Mutating an antibody against a homeodomain-like protein

Our starting design is an antibody Fv that sits across two helical stretches of its target, a homeodomain-like domain-containing protein from Actinomycetes. Every structure and binding verdict here comes from computation, and none has been measured.

Target: MAVMARDEIPELRDLRDEYDRARDALMAAIHKHLDAGESNARIARSVDWSREYVARIRKERDAERGDQGDAGAGARG

Starting design: VH: EVQLVQSGAEVKKPGESLNISCKASGYSFTNSFVAWVRQLPGKGLEWMGIIDPGNSNTRYSPSFQGQVTISADKSISTAYLQWRSLKASDSAVYYCARTWFSISWSSLWGRGTLVTVSS VL: QSVLTQPPSVSGAPGQRVTISCAGSSSNIGGGYLVYWYQQLPGTAPKLLIYGNSYRYSGVPDRFSGSKSGTSASLAITGLQAEDEADYYCQSAESSGGTTSVFGTGTKVTVL

Modelled complex:
Amino acid sequence: MAVMARDEIPELRDLRDEYDRARDALMAAIHKHLDAGESNARIARSVDWSREYVARIRKERDAERGDQGDAGAGARG
Amino acid sequence: EVQLVQSGAEVKKPGESLNISCKASGYSFTNSFVAWVRQLPGKGLEWMGIIDPGNSNTRYSPSFQGQVTISADKSISTAYLQWRSLKASDSAVYYCARTWFSISWSSLWGRGTLVTVSS
Amino acid sequence: QSVLTQPPSVSGAPGQRVTISCAGSSSNIGGGYLVYWYQQLPGTAPKLLIYGNSYRYSGVPDRFSGSKSGTSASLAITGLQAEDEADYYCQSAESSGGTTSVFGTGTKVTVL
């Protein structure tokens, strides 16, 4: 009846599942605050990530959504 | 433009191998994950597995473990779904999709690759 | 191996409200994992509607709303319009046998 095991350590798998769940929730909440117009700096401070990394998340999110209106702002690449 | 471009439709016979591709452009390929999703004719979506292109770590749905191989080539921003030996039951549309992490939502999808396996 | 169970179909007249349930278990939705919703129009790839249980994706009208309670989730469409006729799927992570993801069984929405 059991699915074939992946030869994993149960304690480590359990902790990684908690980590993955929290990380997914964090990213979803970050995107909600990006949608609400929150600054990259305030988001970065709130999650102890770099401002550059948050800016990269925003840039990729905007590009996925087809935001055509900010081409001049993103010219630096 | 941000997009996932999938390879073209395939018509194959049972027992043949197949490698279909999903090329990413417009975003950082190694900072995201690529998932593969099967849709059998007239049926729903089935999550097959996922790859982290940065380190090639993969995880498969139990239903697909050992049935397909997911891989990536980060030098050309491309993920792959591979069969060693196709079955007629593999006839489906296969989508690739980008996610932020292994269990995150998928906001960017390829258009799908139709695979037809018949004798 | 878990399945997120959705009704096969729901229908409503234009302007009405329909809801789509997504029944999970303690190994997915009930384990604290988020729920996402997708719309699939005929012949097209799925499109994200809702992420993080209730956050609408960019460009999604506010007549779409998602919620989660216990082991289940729900998508509501108010002010039903003809263009809402499509297939809808929920998705969540699944922790049994390692962390993977699962889609719901899918619901066809018909506008009468």
């Amino acid at each position: 009846m059991a699915v074939m095991a992946r030869d994993e350590i149960p304690e480590l798998r359990d902790l990684r599942d908690e980590y993955d769940r929290a990380r997914d929730a964090l990213m979803a909440a970050i995107h909600k605050h990006l949608d609400a117009g929150e600054s990259n700096a305030r988001i970065a401070r709130s999650v102890d990530w770099s401002r550059e990394y948050v800016a990269r998340i925003r840039k990729e999110r905007d590009a996925e959504r087809g935001d055509q209106g900010d081409a001049g702002a993103g010219a630096r690449g | 433009e941000v997009q996932l471009v999938q390879s073209g439709a395939e018509v194959k016979k049972p027992g043949e191998s197949l490698n279909i591709s999903c090329k990413a452009s417009g975003y950082s390929f190694t900072n995201s994950f690529v998932a593969w999703v099967r849709q059998l004719p007239g049926k729903g979506l089935e999550w097959m597995g996922i790859i982290d292109p940065g380190n090639s770590n993969t995880r498969y749905s139990p239903s697909f473990q050992g049935q397909v191989t997911i891989s990536a080539d980060k030098s050309i921003s491309t993920a792959y779904l591979q069969w060693r030996s196709l079955k007629a039951s593999d006839s489906a549309v296969y989508y690739c999709a980008r996610t932020w992490f292994s269990i995150s939502w998928s906001s960017l999808w390829g258009r799908g690759t139709l695979v037809t396996v018949s004798s | 191996q878990s399945v997120l169970t959705q009704p096969p179909s729901v229908s409503g007249a234009p302007g009405q409200r329909v809801t789509i349930s997504c029944a999970g278990s303690s190994s997915n939705i009930g384990g604290g994992y988020l729920v996402y919703w997708y719309q699939q129009l005929p012949g097209t790839a799925p499109k994200l509607l809702i992420y993080g249980n209730s956050y609408r994706y960019s460009g999604v009208p506010d007549r779409f709303s998602g919620s989660k309670s216990g082991t289940s989730a729900s998508l509501a469409i108010t002010g039903l319009q003809a263009e809402d006729e499509a297939d809808y799927y929920c998705q969540s992570a699944e922790s049994s046998g390692g962390t993977t993801s699962v889609f719901g069984t899918g619901t066809k929405v018909t506008v009468l």

Numbering is sequential along each chain. Heavy-chain CDR-H3 lays Trp100, Phe101 and Trp105 against target Met27 and its surroundings, while heavy-chain Arg98 pairs with target Glu60 and Glu64. The light chain follows the target from Arg13 to Asp35. Each candidate is compared with the parent sequence, the best design so far.

Does the antibody bind better with heavy-chain S107K + light-chain Y33H? Prediction: no, worse. In the parent, Ser107 of CDR-H3 hydrogen-bonds to target Glu64, and Tyr33 of CDR-L1 rests against target Arg21. The candidate cannot be placed reliably, so we cannot read its contacts or blame either mutation.

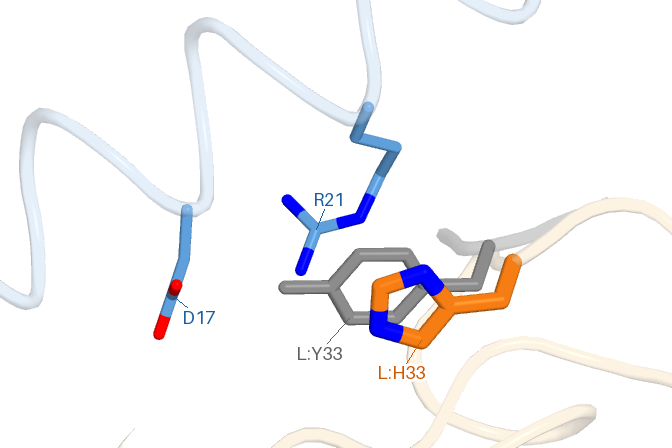
Light-chain Y33H near target Asp17 and Arg21, with the old side chain gray, the new one orange and target residues blue. Throughout, dashed lines are the polar contacts of just the one model drawn; the description keeps to bonds found in a majority of the models.

Is binding preserved with heavy-chain S28D + F101L + light-chain T99N? Prediction: preserved and improved. In CDR-L3, Thr99 hydrogen-bonds to target Arg13 and Asp17; Asn99 concentrates on Asp17, with hydrogen bonds involving the backbone. Heavy-chain Leu101 keeps phenylalanine's contacts with target Arg23 and Met27, and position 28 in CDR-H1 still only grazes target Glu60. The closer fit at Asp17 may help, but no mutation is tested alone. This becomes the parent sequence.

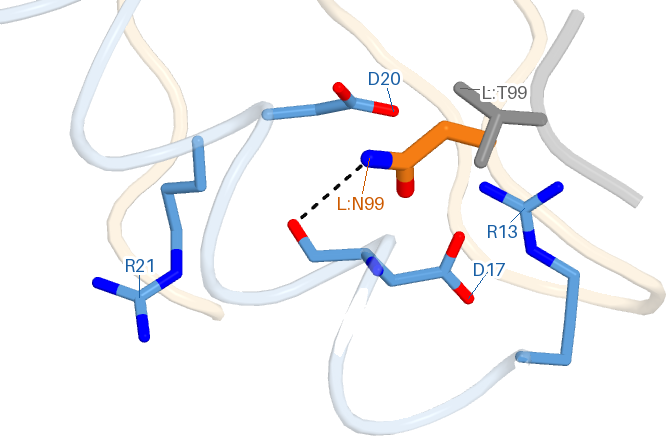
Light-chain T99N with target Arg13, Asp17, Asp20 and Arg21.

Is the light-chain G98D version a better binder than its parent? Prediction: no, a far poorer one. Gly98 in CDR-L3 just brushes target Arg13 and Asp17. Aspartate gains a salt bridge to target Arg6, but the pose shifts, and heavy-chain Asn31 and Thr58 lose hydrogen bonds to target Glu60 and Arg6, respectively. Perhaps this loop needs glycine's small size or flexibility.

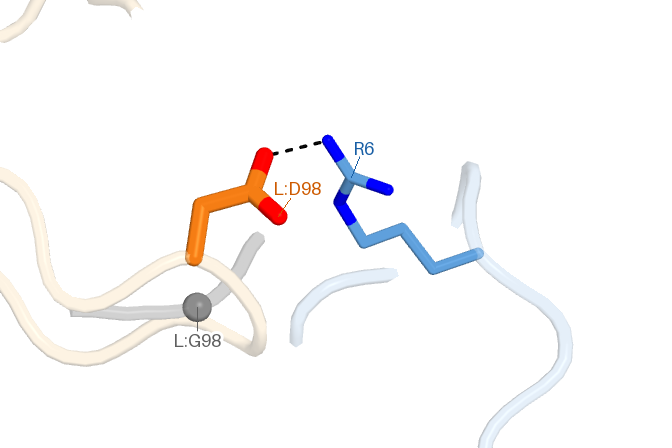
Light-chain G98D and target Arg6, with the parent laid onto the candidate's pose.

Does heavy-chain R98K + S102W enhance binding? Prediction: yes, it does. Both lie in CDR-H3. Arg98 bridges target Glu60 and Glu64, whereas Lys98 settles against Glu64 and keeps that salt bridge. Ser102 skims target Asp20, and Trp102 only skims Arg16 and Asp20. Elsewhere, heavy-chain Arg59 trades target Glu8 for Asp20, and Trp100 regains a contact with target Met27. The gain may come from these adjustments, and we carry both mutations forward.

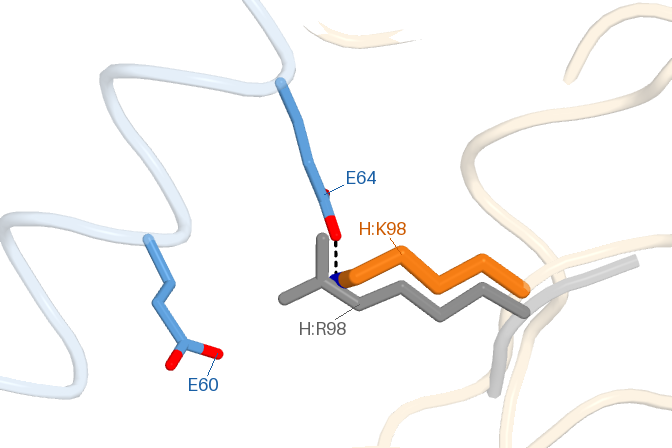
Heavy-chain R98K with target Glu60 and Glu64.

Which way, if any, does heavy-chain W100Y + light-chain Y33R move binding? Prediction: sharply downward. Trp100 spans both helical stretches, touching target Met27, His31, Ile57, Glu60, Arg61 and Glu64. The smaller tyrosine offers just His31 contact and a hydrogen bond to Glu64. Light-chain Arg33 forfeits tyrosine's hydrogen bond to target Arg21 and puts positive charge beside it. Lost packing and repulsion are both plausible causes.

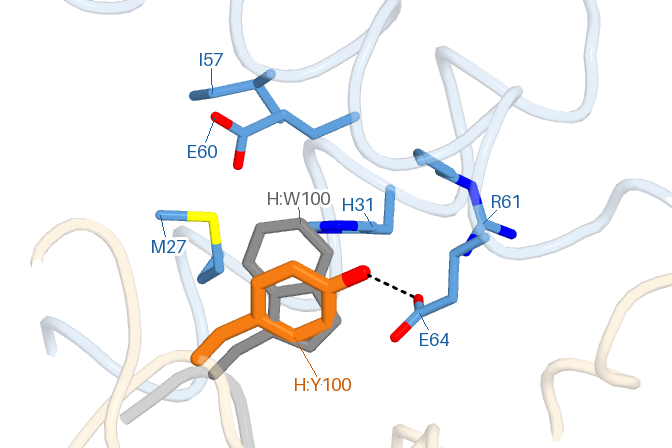
Heavy-chain W100Y with target Met27, His31, Ile57, Glu60, Arg61 and Glu64.

Would you expect heavy-chain N31D + K98R + light-chain G98T to destabilise the complex? Prediction: yes, severely. In the parent, Asn31 of CDR-H1 hydrogen-bonds to target Arg56 and Glu60, Lys98 pairs with target Glu64, and light-chain Gly98 lies at the interface's fringe. No dependable pose emerges for the candidate. Arginine at heavy-chain 98 served in earlier parents, while replacing this glycine has already proved costly, so G98T is a suspect, though unproven.

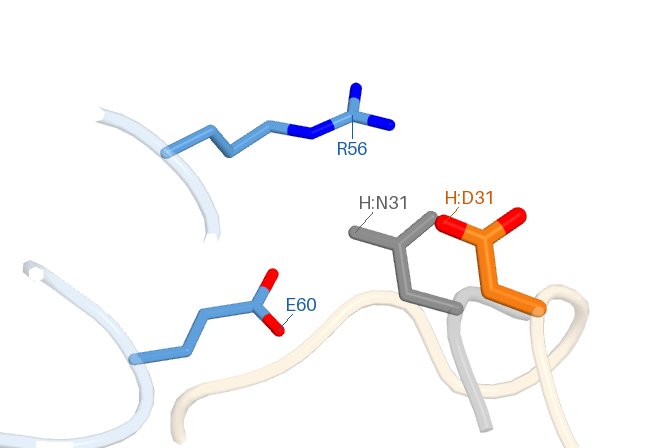
Heavy-chain N31D with target Arg56 and Glu60.

Does the antibody bind better with heavy-chain L108K? Prediction: yes, better. Leu108, at the end of CDR-H3, has no consistent target contact in this parent. Lysine lies along target Glu64, hydrogen-bonds to its backbone and forms a salt bridge with Asp67. A long, positive side chain appears to suit this acidic patch. Nearby, heavy-chain Tyr27 and Ser32 take over from Asn31 at target Glu60. This is our new parent sequence.

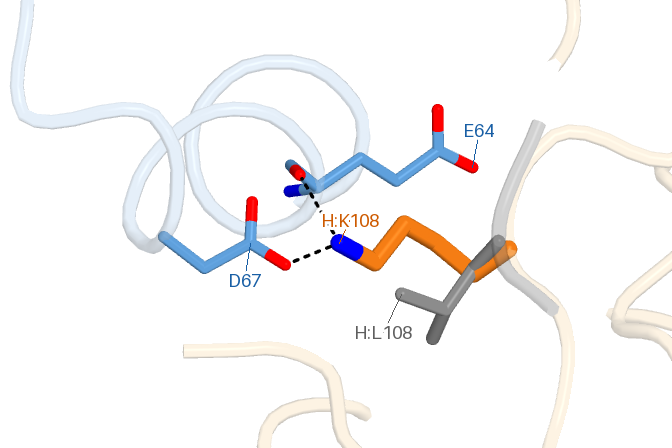
Heavy-chain L108K with target Glu64 and Asp67.

Is binding preserved with heavy-chain R59L? Prediction: no, it is greatly reduced. Arg59 in CDR-H2 sits near target Arg13 and Arg16, an apparent liability, but also forms a salt bridge with Asp20. Leucine makes no lasting contact, and light-chain Asn99 loses its hydrogen bond to the target Asp17 backbone. The salt bridge seems to outweigh the repulsion.

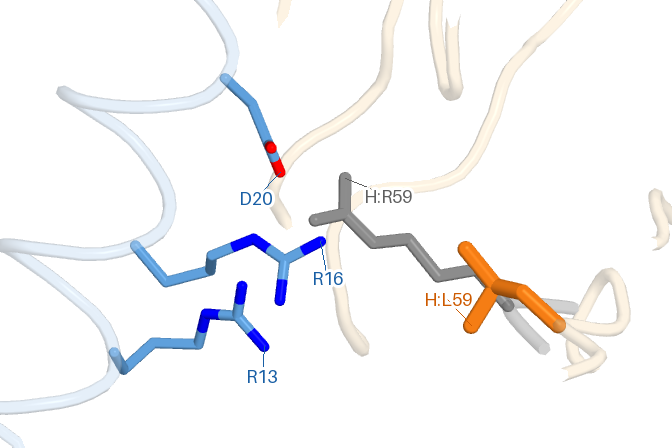
Heavy-chain R59L with target Arg13, Arg16 and Asp20.

Is the heavy-chain K108P version a better binder than its parent? Prediction: no, a much poorer one. Proline hardly reaches target Glu64, giving up lysine's hydrogen bond there and its salt bridge to Asp67. Heavy-chain Lys98 and Ser32 also let go of target Glu60. Losing the charge probably matters, and proline's rigid ring may distort the loop too.

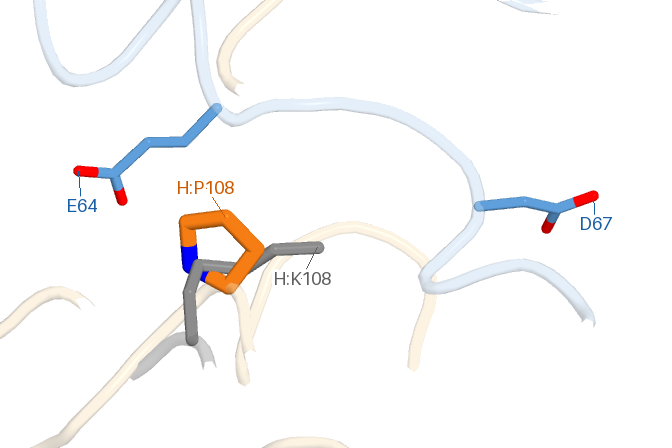
Heavy-chain K108P with target Glu64 and Asp67.

Does heavy-chain N31D alone enhance binding? Prediction: no, binding is essentially unaltered. In this parent, Asn31 only grazes target Glu60. Aspartate gains a salt bridge to target Arg56 but sits near the negative Glu60, and the effects may cancel. This hints that N31D did not drive the earlier triple mutant's decline, although the parent differs.

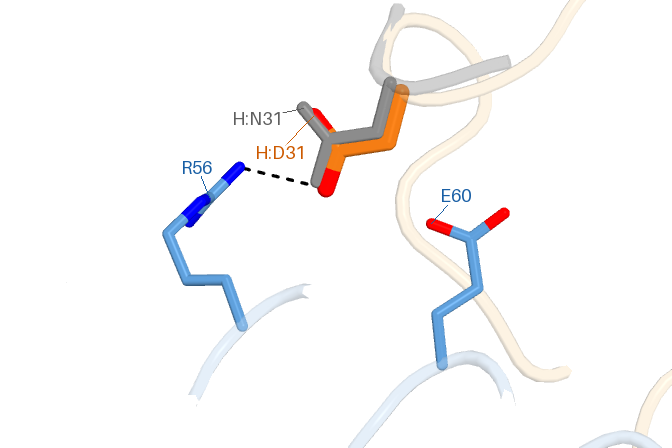
Heavy-chain N31D between target Arg56 and Glu60.

Which way, if any, does light-chain Y55L + Y57L move binding? Prediction: it stays about level. In CDR-L2, Tyr55 touches target Ala28 and Lys32, and leucine keeps only Lys32. Tyr57 hydrogen-bonds to target Glu64, whereas leucine merely brushes Arg65. Heavy-chain Lys108 and light-chain Tyr51 also lose hydrogen bonds to the target backbone. The contacts do not explain why so little changes, and we keep the parent.

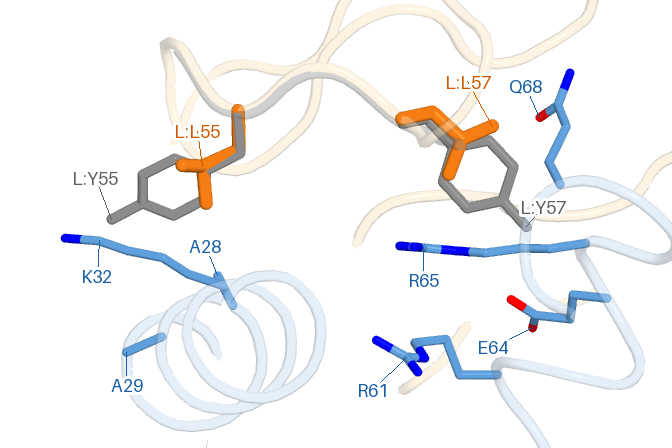
Light-chain Y55L + Y57L with target Ala28, Lys32, Glu64 and Arg65.

Would you expect heavy-chain G26I + light-chain G32Y + S58D to destabilise the complex? Prediction: yes, it is likely destabilised. Heavy-chain position 26 in CDR-H1 and light-chain position 32 in CDR-L1 remain marginal to target Ala63 and Arg21, respectively. In CDR-L2, Asp58 turns serine's hydrogen bond with target Arg65 into a salt bridge. That looks favorable, so the cost may lie in replacing flexible glycines, which the contacts cannot confirm.

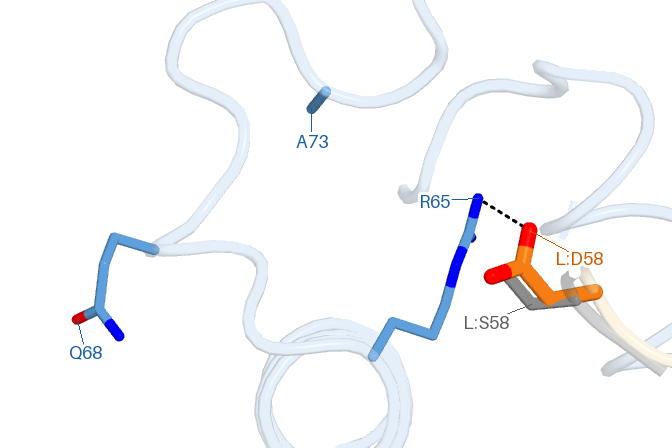
Light-chain S58D with target Arg65, Gln68 and Ala73.

Does the antibody bind better with heavy-chain K98N + light-chain Y36V? Prediction: no, far worse. In this parent, Lys98 bridges target Glu60 and Glu64, and Tyr36 of CDR-L1 hydrogen-bonds to target Asp24. Asparagine lacks the charge and valine lacks the hydroxyl. Either loss could matter, but the candidate's placement is too uncertain to tell.

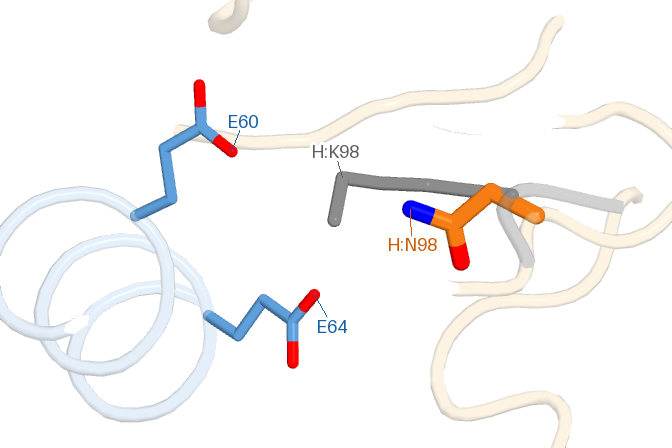
Heavy-chain K98N with target Glu60 and Glu64.

Is binding preserved with heavy-chain S104N + light-chain Y55W + S58I? Prediction: no, it is reduced. In CDR-H3, Ser104 hydrogen-bonds to target Asp24; asparagine bonds to that residue's backbone and touches Met27. The neighboring CDR-H3 backbone also engages Asp24, while light-chain Leu34 and Tyr36 lose it. Light-chain Trp55 adds target Ala29 to tyrosine's contacts, and Ile58 stays against target Arg65 without serine's hydrogen bond. The rearrangement around Asp24 may cost more than the added packing returns.

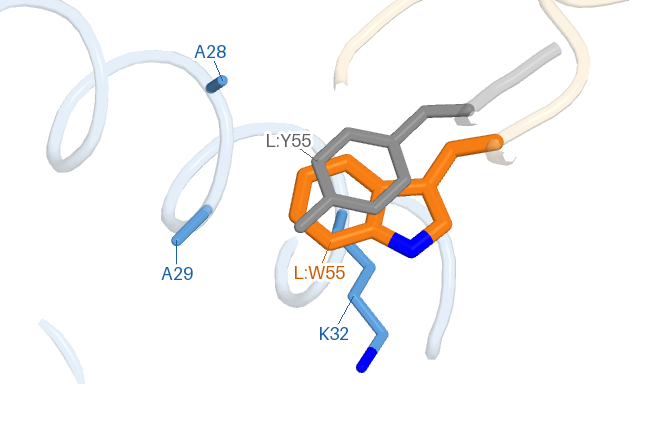
Light-chain Y55W with target Ala28, Ala29 and Lys32.

Is the light-chain G97Y version a better binder than its parent? Prediction: no, they are on par. Neither glycine nor tyrosine at this CDR-L3 position holds a persistent target contact, so the ring presumably has little to contribute. The parent stays.

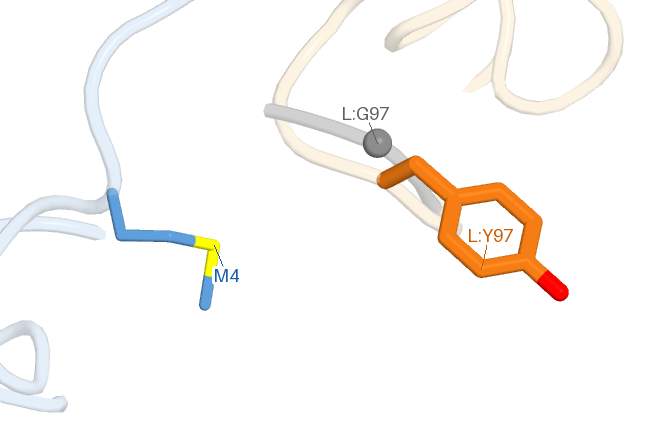
Light-chain G97Y with target Met4.

Does heavy-chain Y27A + L101F enhance binding? Prediction: no, it reduces binding. Tyr27 in CDR-H1 leans on target Glu60, which alanine scarcely reaches. Leu101 touches target Arg23 and Met27, whereas phenylalanine now touches Asp20 and Arg23. Both mutations give up packing, and we cannot separate their effects.

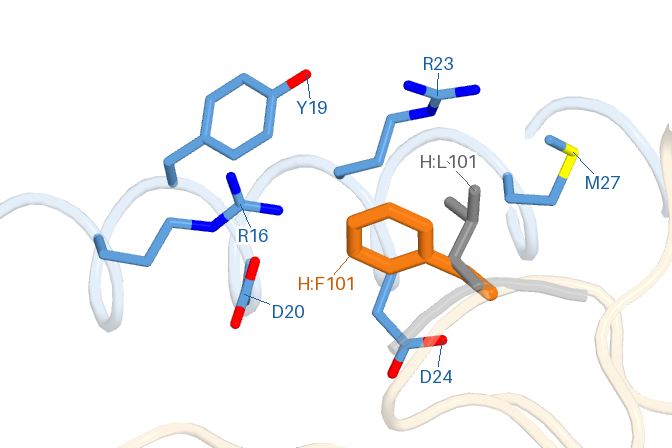
Heavy-chain L101F with target Asp20, Arg23, Asp24 and Met27.

The best design overall is therefore the parent established by L108K, carrying heavy-chain S28D + R98K + F101L + S102W + L108K and light-chain T99N. It is predicted to bind far better than the start, with a confidently modelled interface.

Final design: VH: EVQLVQSGAEVKKPGESLNISCKASGYDFTNSFVAWVRQLPGKGLEWMGIIDPGNSNTRYSPSFQGQVTISADKSISTAYLQWRSLKASDSAVYYCAKTWLWISWSSKWGRGTLVTVSS VL: QSVLTQPPSVSGAPGQRVTISCAGSSSNIGGGYLVYWYQQLPGTAPKLLIYGNSYRYSGVPDRFSGSKSGTSASLAITGLQAEDEADYYCQSAESSGGNTSVFGTGTKVTVL

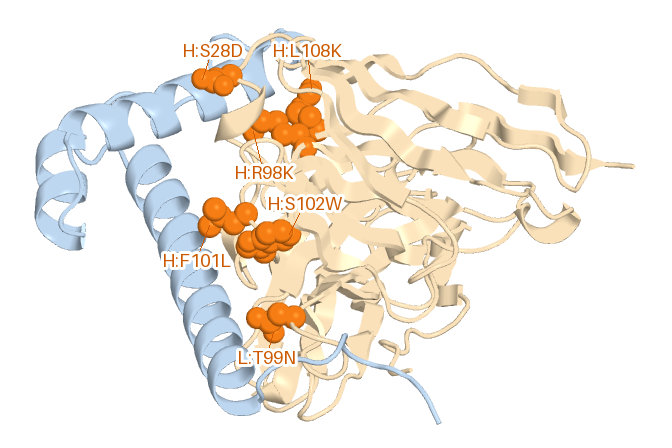
The final complex, with the target pale blue, the antibody pale orange and side chains that differ from the start as orange spheres.

So what does this target want? The predictions favor positive side chains facing its acidic residues: heavy-chain Lys98 at target Glu60 and Glu64, Lys108 at Asp67, and Arg59 at Asp20. Single mutations support the last two most directly.

With less direct evidence, they favor a hydrophobic center of heavy-chain Trp100, Leu101 and Trp105 around target Met27, with the large Trp100 ring reaching across to Ile57. Around it go hydrogen-bonding side chains: heavy-chain Ser104 and light-chain Tyr36 at target Asp24, heavy-chain Ser107 at Glu64, light-chain Tyr33 at Arg21, and light-chain Asn99 at Asp17.

The predictions argue against removing those positive charges, putting proline at heavy-chain 108 or replacing light-chain Gly98, and suggest caution about shrinking Trp100 or placing positive charge beside target Arg21. Heavy-chain 31 and light-chain 55, 57 and 97 tolerate some substitutions without a predicted gain. Even a new salt bridge is no guarantee, since its worth appears to depend on neighboring charges and on keeping the pose intact.